The target is a DUF86 domain-containing protein from an unclassified deltaproteobacterium.

Target sequence: MNKQPEKYFEHMLLAIEEIESYVDGYSHQQFIRDSKTISAVIRQLEIVGEAAGRIPKNIVSDSPVPWEKIIGMRHKLIHDYFGVDVEVVWKTITEGLEPLKKYLRQKLS

Starting nanobody, numbered sequentially along the chain: EVQLVESGGGLVQAGESLRLSCAASGSIANALMVGWYRQPPGKQREGVAAIQVNGKIIYAESVKGRFAISKANAKNTVYLQMNSLRPEDTAVYYCKVQLDSGNYWGQGTQVTVSS

Here is the predicted structure of the unmutated complex.
């Protein structure tokens, strides 16, 4: 059965766009004090990681971001008994998603 | 700014059950994490059970199948159902809640399990 990676690329891109919508106009201080928005962002990042895991590795071998790090992203955001590392979440969404988003748009063009 | 008060601890015999409650003075509906921890006599505090931000529940290996964590948002309360208690479960039990304003701990409730 042939996998159709375009739908998983689309899921990832939509999730990134939802994140950008959630935090549009936010400062760092506004973000770290908004647990509802933090929770929503984390759920979208989990969607990104799960969809990334559904794509055959050979299809994304040209990714500028190591694909295994995208799949395993939640481990860096959520620490077992210590909770959410809100600073890592902020760094991920402000510094880490742009290369991935550009790559996804390329794969869908 | 949020206070947590644990209750439900006490002295019980091995094999019995206890239900711990942790009442929060404010909303926990949007908590990034809620959890139960314990400090056995002479040992460091250790994690027991947690509900992570995505709703995933984790348990320490030593309590899997015996303990159950739950959260009632309408009551701003976190619970720990403890079944089949063992003397090794003897500890001060603490709840923790992570909110946007920080991490909050309760003062603890003693659980003592006699053989």
């Amino acid at each position: 059965m042939n996998k159709q990676p375009e739908k998983y690329f689309e899921h990832m891109l939509l999730a990134i766009e939802e994140i950008e919508s959630y935090v549009d106009g936010y400062s760092h201080q506004q973000f770290i004090r908004d647990s509802k928005t933090i929770s929503a962002v984390i759920r979208q990042l989990e969607i990104v990681g799960e969809a990334a895991g559904r794509i055959p590795k050979n299809i994304v071998s040209d990714s500028p971001v190591p694909w295994e790090k995208i799949i395993g992203m939640r481990h860096k955001l959520i620490h077992d008994y210590f909770g959410v590392d809100v600073e890592v979440v902020w760094k991920t969404i402000t510094e880490g998603l742009e290369p991935l988003k550009k790559y996804l748009r390329q794969k869908l063009s | 700014e949020v206070q947590l008060v644990e209750s439900g601890g006490g002295l019980v015999q091995a094999g019995e059950s206890l239900r711990l409650s942790c009442a929060a003075s404010g909303s926990i509906a949007n908590a990034l994490m809620v959890g139960w921890y314990r400090q056995p006599p002479g040992k460091q505090r250790e994690g027991v059970a947690a509900i992570q931000v995505n709703g995933k529940i984790i348990y320490a290996e030593s309590v899997k199948g015996r303990f159950a964590i739950s959260k009632a948002n309408a009551k701003n309360t976190v619970y720990l159902q403890m079944n089949s208690l063992r003397p090794e479960d003897t500890a001060v039990y603490y709840c923790k809640v992570q909110l946007d304003s920080g991490n909050y701990w309760g003062q603890g409730t003693q659980v003592t399990v006699s053989s």

Everything below, the structures as well as the binding outcomes, was calculated by computer; nothing was measured at the bench.

Trial 1 was Val53→Ala, made on the starting design, which served as the first current lead. Swapping it in left a far weaker binder by prediction, so the lead stayed put. Val53 sits in the nanobody's CDR2, where it packed against the target's Ser39, Ile42, Ile78 and Val84. The alanine variant had no reliable modelled pose, so its contacts can't be read. A likely factor is size: alanine offers less nonpolar surface to those neighbors.

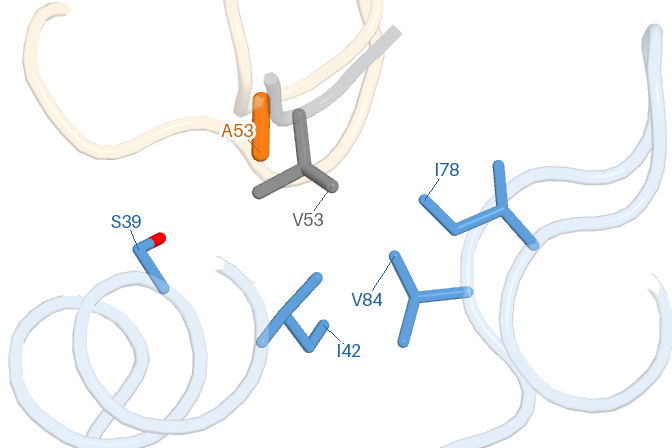
Close-up of Val53→Ala laid onto the earlier design's pose, with the old side chain in gray, the new one in orange and the target's Ser39, Ile42, Ile78 and Val84 in blue. In every panel, a dashed line is a polar contact in that particular model; the description keeps to bonds found in a majority of the models.

Trial 2 combined Val53→Phe + Asn54→Asp + Ile58→Tyr, all in CDR2. The triple variant showed reduced predicted binding, and the current lead was kept. Before the change, Asn54 hydrogen-bonded to the target's Glu46 and Arg74, while Ile58 packed on Asp80 and Tyr81. No trustworthy pose came out for the variant, so the contacts don't explain the drop, and the blame can't be pinned on any one of the three.

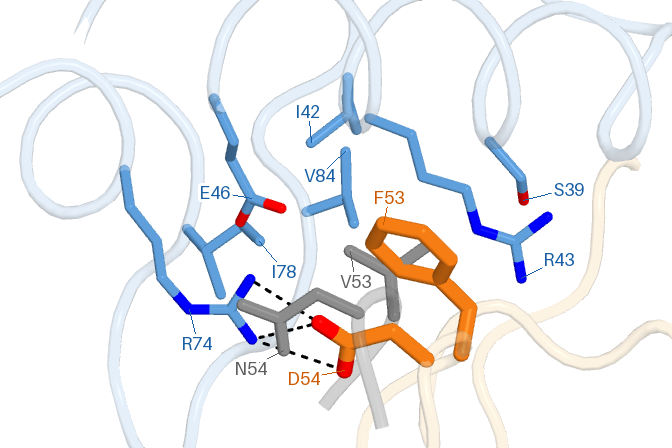
Close-up of Val53→Phe and Asn54→Asp, with the target's Ser39, Ile42, Arg43, Glu46, Arg74, Ile78 and Val84.

Trial 3 was Gln98→Ile. Benchmarked against the current lead, it ranked far lower for predicted binding and was dropped. Gln98 is in CDR3, packing on the target's Gly83 and Val84 while its side chain hydrogen-bonded to the backbone of Val84. The isoleucine version gave no dependable pose. Still, isoleucine's side chain cannot hydrogen-bond at all, so losing that link is a reasonable suspect.

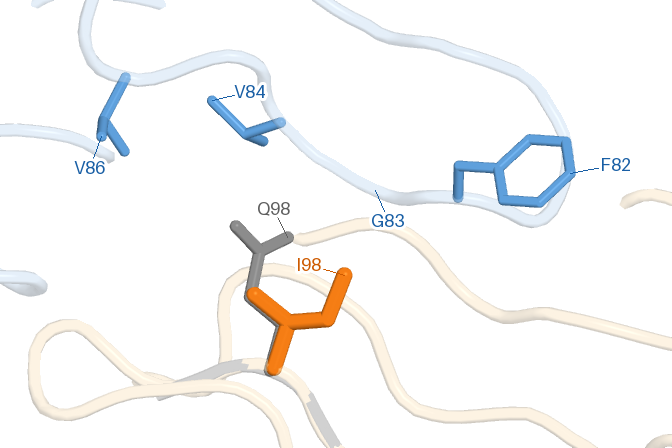
Close-up of Gln98→Ile laid onto the earlier design's pose, with the target's Phe82, Gly83, Val84 and Val86.

Trial 4 went back to CDR2 with Val53→Glu. The variant's predicted grip on the target loosened dramatically, so the current lead was unchanged. The valine had been packing on Ser39, Ile42, Ile78 and Val84 of the target, and the model could not place the glutamate variant with confidence. My inference is that a negative charge suits this patch poorly, since three of those four neighbors are nonpolar.

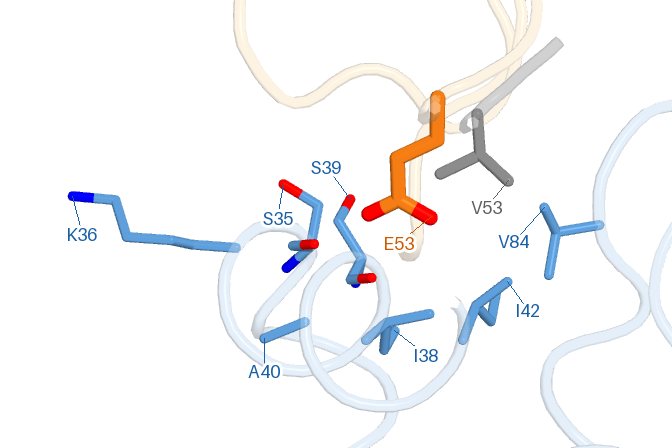
Close-up of Val53→Glu laid onto the earlier design's pose, with the target's Ser35, Lys36, Ile38, Ser39, Ala40, Ile42 and Val84.

Trial 5 was Gln98→Tyr. Swapping it in made for a much weaker binder by prediction, and the current lead carried on. The residue being replaced was the same CDR3 glutamine that packed on the target's Gly83 and Val84 and hydrogen-bonded to the Val84 backbone. Again no firm pose emerged. Tyrosine does have a polar hydroxyl, but it is much bulkier than glutamine and lacks the amide, which may be why it was a poor substitute.

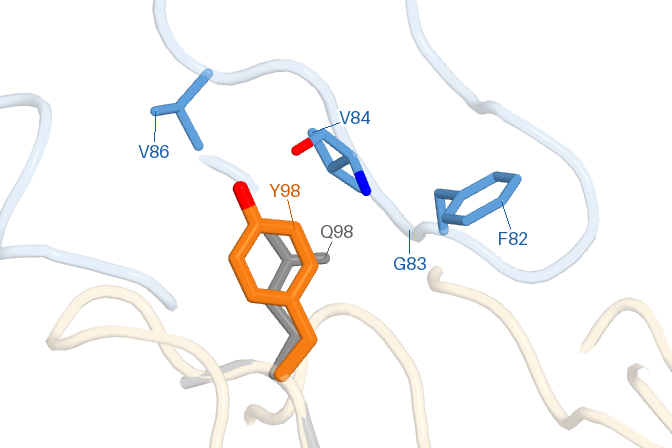
Close-up of Gln98→Tyr laid onto the earlier design's pose, with the target's Phe82, Gly83, Val84 and Val86.

Trial 6 combined Val53→Phe + Ile58→Tyr in CDR2 with Asp100→Gly in CDR3. This variant showed improved predicted binding and became the current lead. Phe53 packed on the target's Ser39, Ile42 and Ile78, giving up Val84, and Tyr58 kept the packing on Asp80 and Tyr81. Asp100 had packed on Arg33, Asp34 and Ser35; Gly100 instead made a backbone hydrogen bond to Ser35. Elsewhere, the side chain of the binder's Lys96 gained a hydrogen bond to the Tyr81 backbone, while Gln52 lost one to the Asp80 backbone. The gain belongs to the set, as nothing here separates the three.

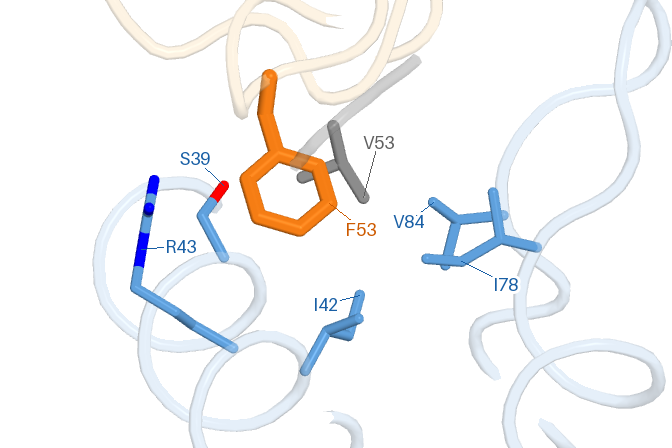
Close-up of Val53→Phe, with the target's Ser39, Ile42, Arg43, Ile78 and Val84.

Trial 7 was Gly100→Ala, on that new lead. Benchmarked against it, the variant ranked far lower for predicted binding and was not kept. Gly100 had been making its backbone hydrogen bond to the target's Ser35. The alanine variant had no pose worth reading, so it is unknown whether that bond survived. The contacts don't explain the size of the drop, and bulk alone is a shaky answer given that the larger Asp100 sat here in the starting design.

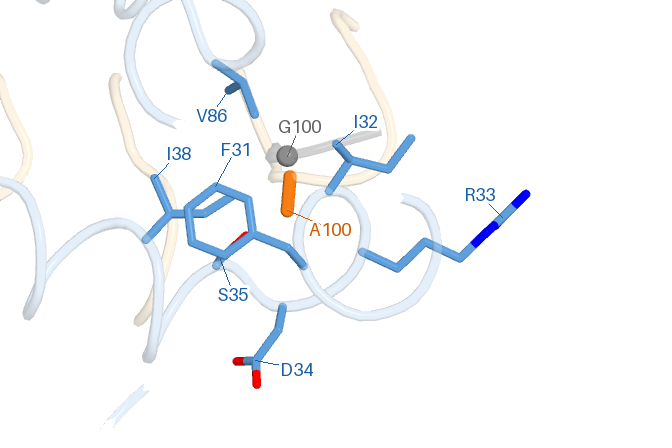
Close-up of Gly100→Ala, with the target's Phe31, Ile32, Arg33, Asp34, Ser35, Ile38 and Val86.

Trial 8 was Asn54→Asp, this time alone. The variant's predicted grip on the target tightened, and it took over as the current lead. In the previous lead, Asn54 made only glancing contact with the target's Glu46 and Arg74. Asp54 formed a salt bridge with Arg74, though it also sat near the like-charged Glu46. Gln52 regained its side-chain hydrogen bond to the Asp80 backbone. The opposite charges of Asp54 and Arg74 probably outweighed the repulsion from Glu46.

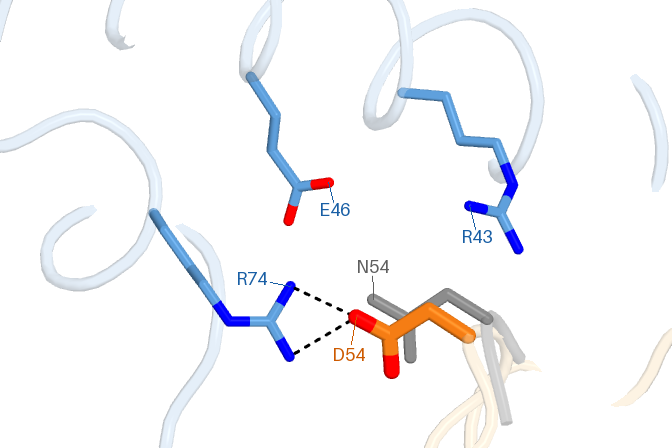
Close-up of Asn54→Asp, with the target's Arg43, Glu46 and Arg74.

Trial 9 combined Lys56→Trp + Tyr59→Ile, both in CDR2. Swapping them in gave predicted binding just like the current lead's, so the lead was retained. Lys56 had sat close to the target's Arg74, positive beside positive; Trp56 touched Arg74 and Asp80 only lightly. Tyr59 had made slight contact with Tyr81, and Ile59 made none that held. Tyr58 also lost its packing on Asp80. Easing the like-charge clash may have offset those small losses, but the pair can't be untangled.

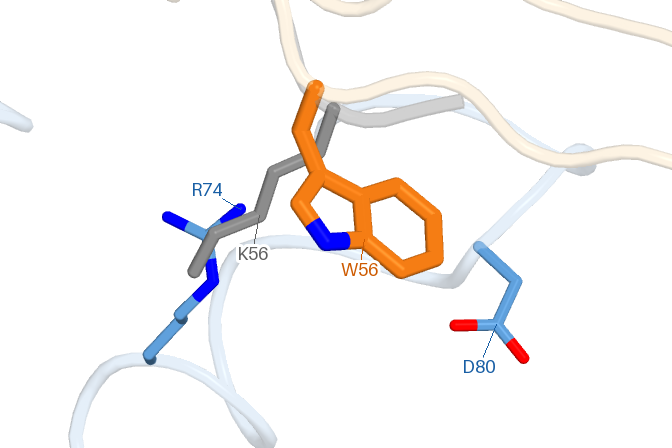
Close-up of Lys56→Trp, with the target's Arg74 and Asp80.

Trial 10 was Asp54→Trp. The variant showed severely reduced predicted binding, and the current lead held. Trp54 packed on the target's Ile78, but the salt bridge to Arg74 was gone. Gln52 lost a hydrogen bond to Arg74 as well, and Phe53 lost its packing on Ile78. The likely reason is charge: tryptophan is neutral and can't replace the acid's pairing with Arg74.

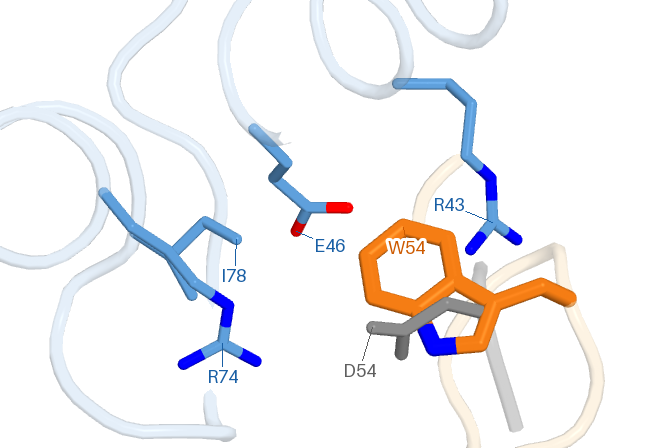
Close-up of Asp54→Trp, with the target's Arg43, Glu46, Arg74 and Ile78.

Trial 11 combined Phe53→Tyr + Tyr58→Asp. Benchmarked against the current lead, the pair ranked higher for predicted binding and replaced it. Phe53 had packed on the target's Ser39, Ile42, Ile78 and Val84. Tyr53 kept the first three, added Arg43 and Glu46, and hydrogen-bonded to Glu46. Asp58 still packed on Tyr81 but lay near the like-charged Asp80, and Gln52 lost its hydrogen bond to Arg74. Tyrosine's hydroxyl, which phenylalanine lacks, plausibly helped, though Asp58's share is unknown.

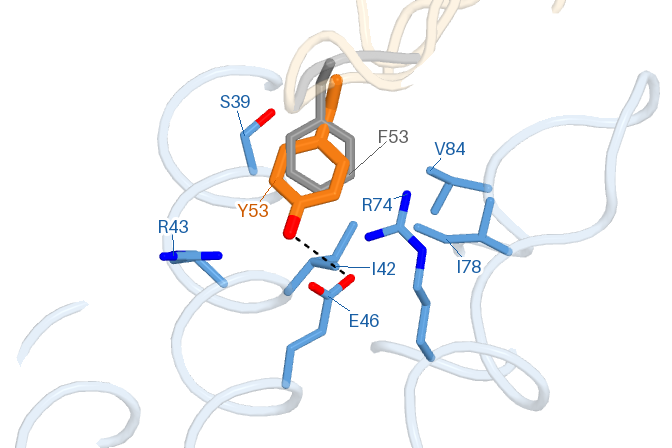
Close-up of Phe53→Tyr, with the target's Ser39, Ile42, Arg43, Glu46, Arg74, Ile78 and Val84.

Trial 12 combined Tyr53→His in CDR2 with Leu99→Phe + Ser101→Ala in CDR3. The variant's predicted grip loosened, leaving the current lead in place. His53 packed only on the target's Ser39 and Ile42, without the Glu46 hydrogen bond. Residue 99 brushed Ser35 either way. Ala101 kept the backbone-to-backbone hydrogen bond with Ile32 and added packing on Ile32 and Val86. Gln52 lost its bond to the Asp80 backbone. The shrunken contact at 53 is one plausible cause, but the three weren't tested apart.

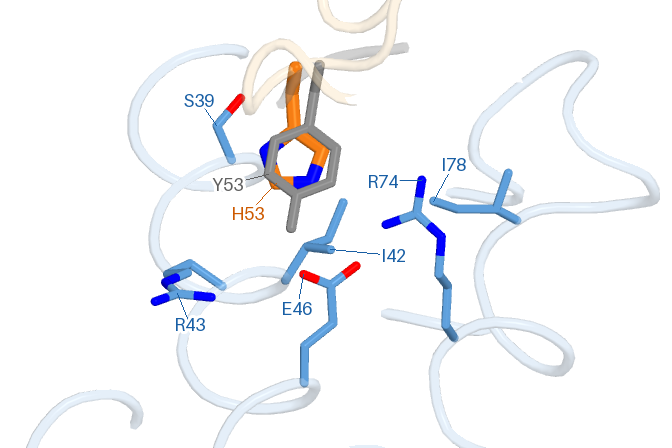
Close-up of Tyr53→His, with the target's Ser39, Ile42, Arg43, Glu46, Arg74 and Ile78.

Trial 13 combined Asn30→Trp in CDR1 with Gln98→Phe in CDR3. Swapping them in yielded a far weaker binder by prediction, and the current lead stood. Asn30 had packed on the target's Ser35 and Lys36, and Gln98 was still packing on Gly83 and Val84 and hydrogen-bonding to the Val84 backbone. The variant lacked a credible pose. Phenylalanine's side chain can't make glutamine's hydrogen bond, which may have contributed, but Trp30 was never tried separately.

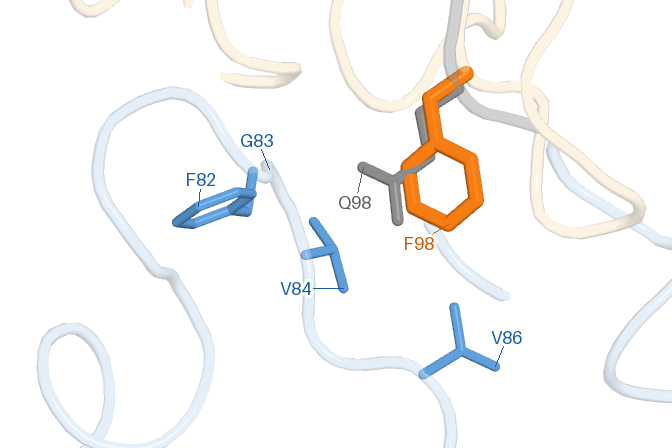
Close-up of Gln98→Phe, with the target's Phe82, Gly83, Val84 and Val86.

Trial 14 combined Leu32→Phe in CDR1, Tyr59→Arg in CDR2 and Gly100→Ser in CDR3. The variant showed much reduced predicted binding and was not carried forward. Phe32 actually touched more of the target, packing on Ser35, Ile38, Val84 and Val86 where Leu32 had met Ile38 and Val84. Arg59 kept the backbone hydrogen bond to Tyr81. Ser100, however, packed on Arg33 and Ser35 without glycine's backbone bond to Ser35, and Tyr53 lost its packing on Arg43 and Glu46. Those losses may matter, but no single replacement can be blamed.

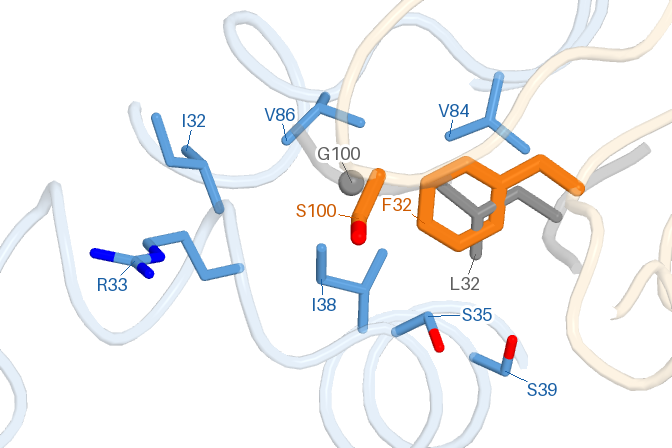
Close-up of Leu32→Phe and Gly100→Ser, with the target's Ile32, Arg33, Ser35, Ile38, Ser39, Val84 and Val86.

Trial 15 was Tyr53→Leu. Benchmarked against the current lead, it ranked far lower for predicted binding, so Tyr53 stayed. Leu53 packed only on the target's Ile42, losing Ser39, Arg43, Glu46 and Ile78 along with the Glu46 hydrogen bond. Lys56 picked up some packing on Arg74. The simplest inference is that leucine, nonpolar and smaller than tyrosine, can't serve both the greasy and the polar neighbors here.

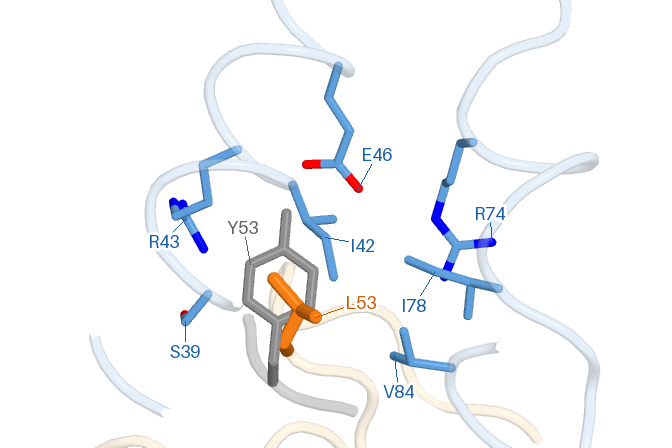
Close-up of Tyr53→Leu, with the target's Ser39, Ile42, Arg43, Glu46, Arg74, Ile78 and Val84.

Trial 16 combined Met33→Ile in CDR1 with Gln52→Ala in CDR2. The variant's predicted grip loosened by a wide margin, and the current lead remained. Ile33 packed on the target's Phe82, Gly83 and Val84, more than Met33's Gly83 alone. Ala52 just grazed Arg74, whereas Gln52 had packed on Ile78 and hydrogen-bonded to the Asp80 backbone. Tyr37 and Ala50 moved their packing from Tyr81 to Phe82. Alanine's small, nonpolar side chain can't make the glutamine's bond, a likely contributor, though the two replacements came together.

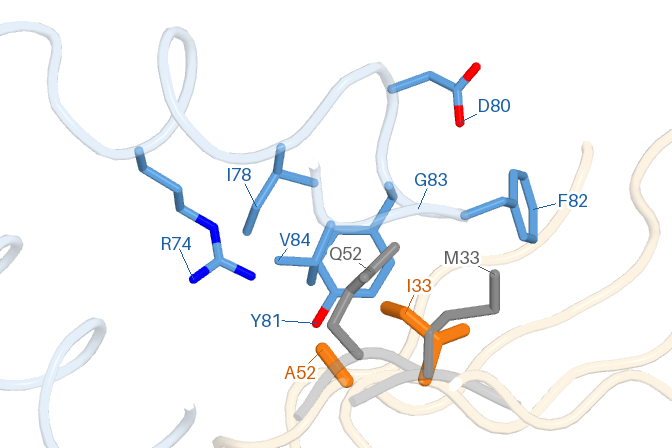
Close-up of Met33→Ile and Gln52→Ala, with the target's Arg74, Ile78, Asp80, Tyr81, Phe82, Gly83 and Val84.

Trial 17 was Leu32→Tyr. Swapping it in produced a far weaker binder by prediction, and the current lead was untouched. Leu32, in CDR1, had packed on the target's Ile38 and Val84. The tyrosine variant couldn't be posed reliably. One possible reason is that tyrosine brings extra bulk and a polar hydroxyl to a spot where leucine met two nonpolar side chains.

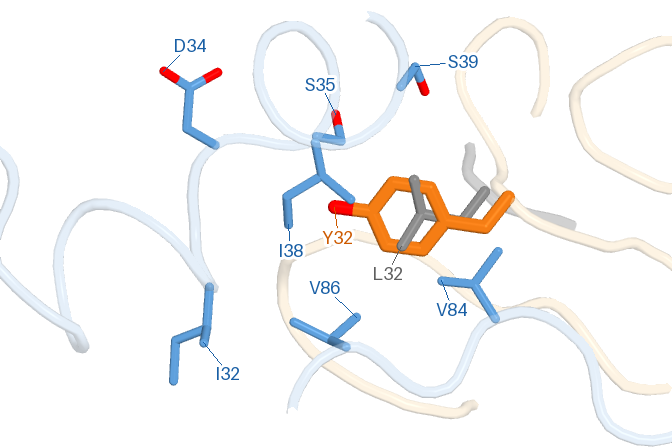
Close-up of Leu32→Tyr, with the target's Ile32, Asp34, Ser35, Ile38, Ser39, Val84 and Val86.

Trial 18 was Lys96→Gln, in CDR3. The variant showed reduced predicted binding, so the lysine was kept. Its side chain had hydrogen-bonded to the backbone of the target's Tyr81, while Gln96 held no lasting contact with the target. Met33 gained packing on Tyr81, evidently not enough to compensate. Glutamine can hydrogen-bond too, but it is shorter than lysine, so it may simply not have reached.

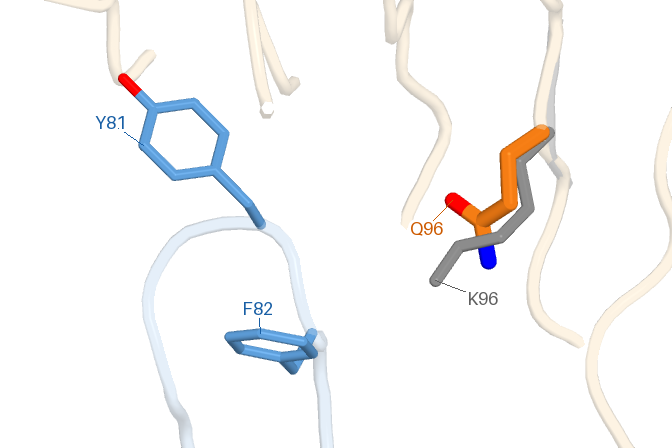
Close-up of Lys96→Gln, with the target's Tyr81 and Phe82.

Trial 19 was Tyr53→Ser. Benchmarked against the current lead, it ranked lower for predicted binding and was set aside. Ser53 made only faint contact with the target's Ser39, Ile42, Ile78 and Val84, and the Glu46 hydrogen bond disappeared. Asp54 gained packing on Glu46. Serine keeps a hydroxyl but is far smaller than tyrosine, which probably explains the thin contact.

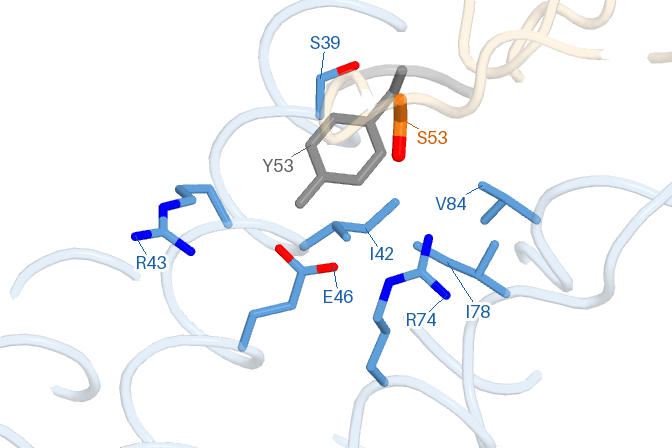
Close-up of Tyr53→Ser, with the target's Ser39, Ile42, Arg43, Glu46, Arg74, Ile78 and Val84.

That leaves the trial 11 design as the best overall, ranked far better than the start for predicted binding. It carries Val53→Tyr + Asn54→Asp + Ile58→Asp + Asp100→Gly relative to the starting sequence.

Final design: EVQLVESGGGLVQAGESLRLSCAASGSIANALMVGWYRQPPGKQREGVAAIQYDGKIDYAESVKGRFAISKANAKNTVYLQMNSLRPEDTAVYYCKVQLGSGNYWGQGTQVTVSS

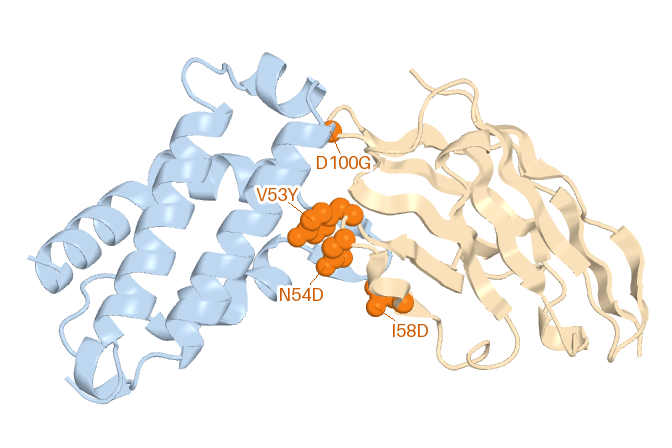
The whole final complex, with the target in pale blue, the binder in pale orange and the side chains that differ from the start as orange spheres.

So what does this target want from a binder, as far as the predictions go? At position 53, they favor a large aromatic that also has a hydroxyl: tyrosine spans Ser39, Ile42 and Ile78 and reaches Glu46. Alanine, glutamate, leucine and serine all lost ground there on their own. Size isn't the whole story, since leucine fell further than the smaller serine. Phenylalanine appeared in one losing set and one winning set, so its own effect is unclear.

At 54, an acid to pair with Arg74 is the best-isolated gain, at least once the trial 6 changes were in place; tryptophan lost badly. At 98, keep glutamine for the Val84 backbone. Isoleucine and tyrosine each failed alone, and phenylalanine failed alongside Trp30. At 96, lysine is favored for its bond to the Tyr81 backbone. At 32, leucine suits Ile38 and Val84; tyrosine did far worse, and phenylalanine lost as part of a set.

Glycine at 100 looks worth keeping beside Ser35, given alanine's large drop, although the reason is unclear. Gln52 is probably useful too, but its alanine replacement was only tested together with Ile33. Position 58 is open: tyrosine and aspartate both arrived in winning combinations, and neither was isolated. Positions 56 and 59 look more forgiving, since changing both at once made no predicted difference. Above all, avoid giving up the polar links to Glu46, Arg74 and the Tyr81 and Val84 backbones just to gain a little greasy contact.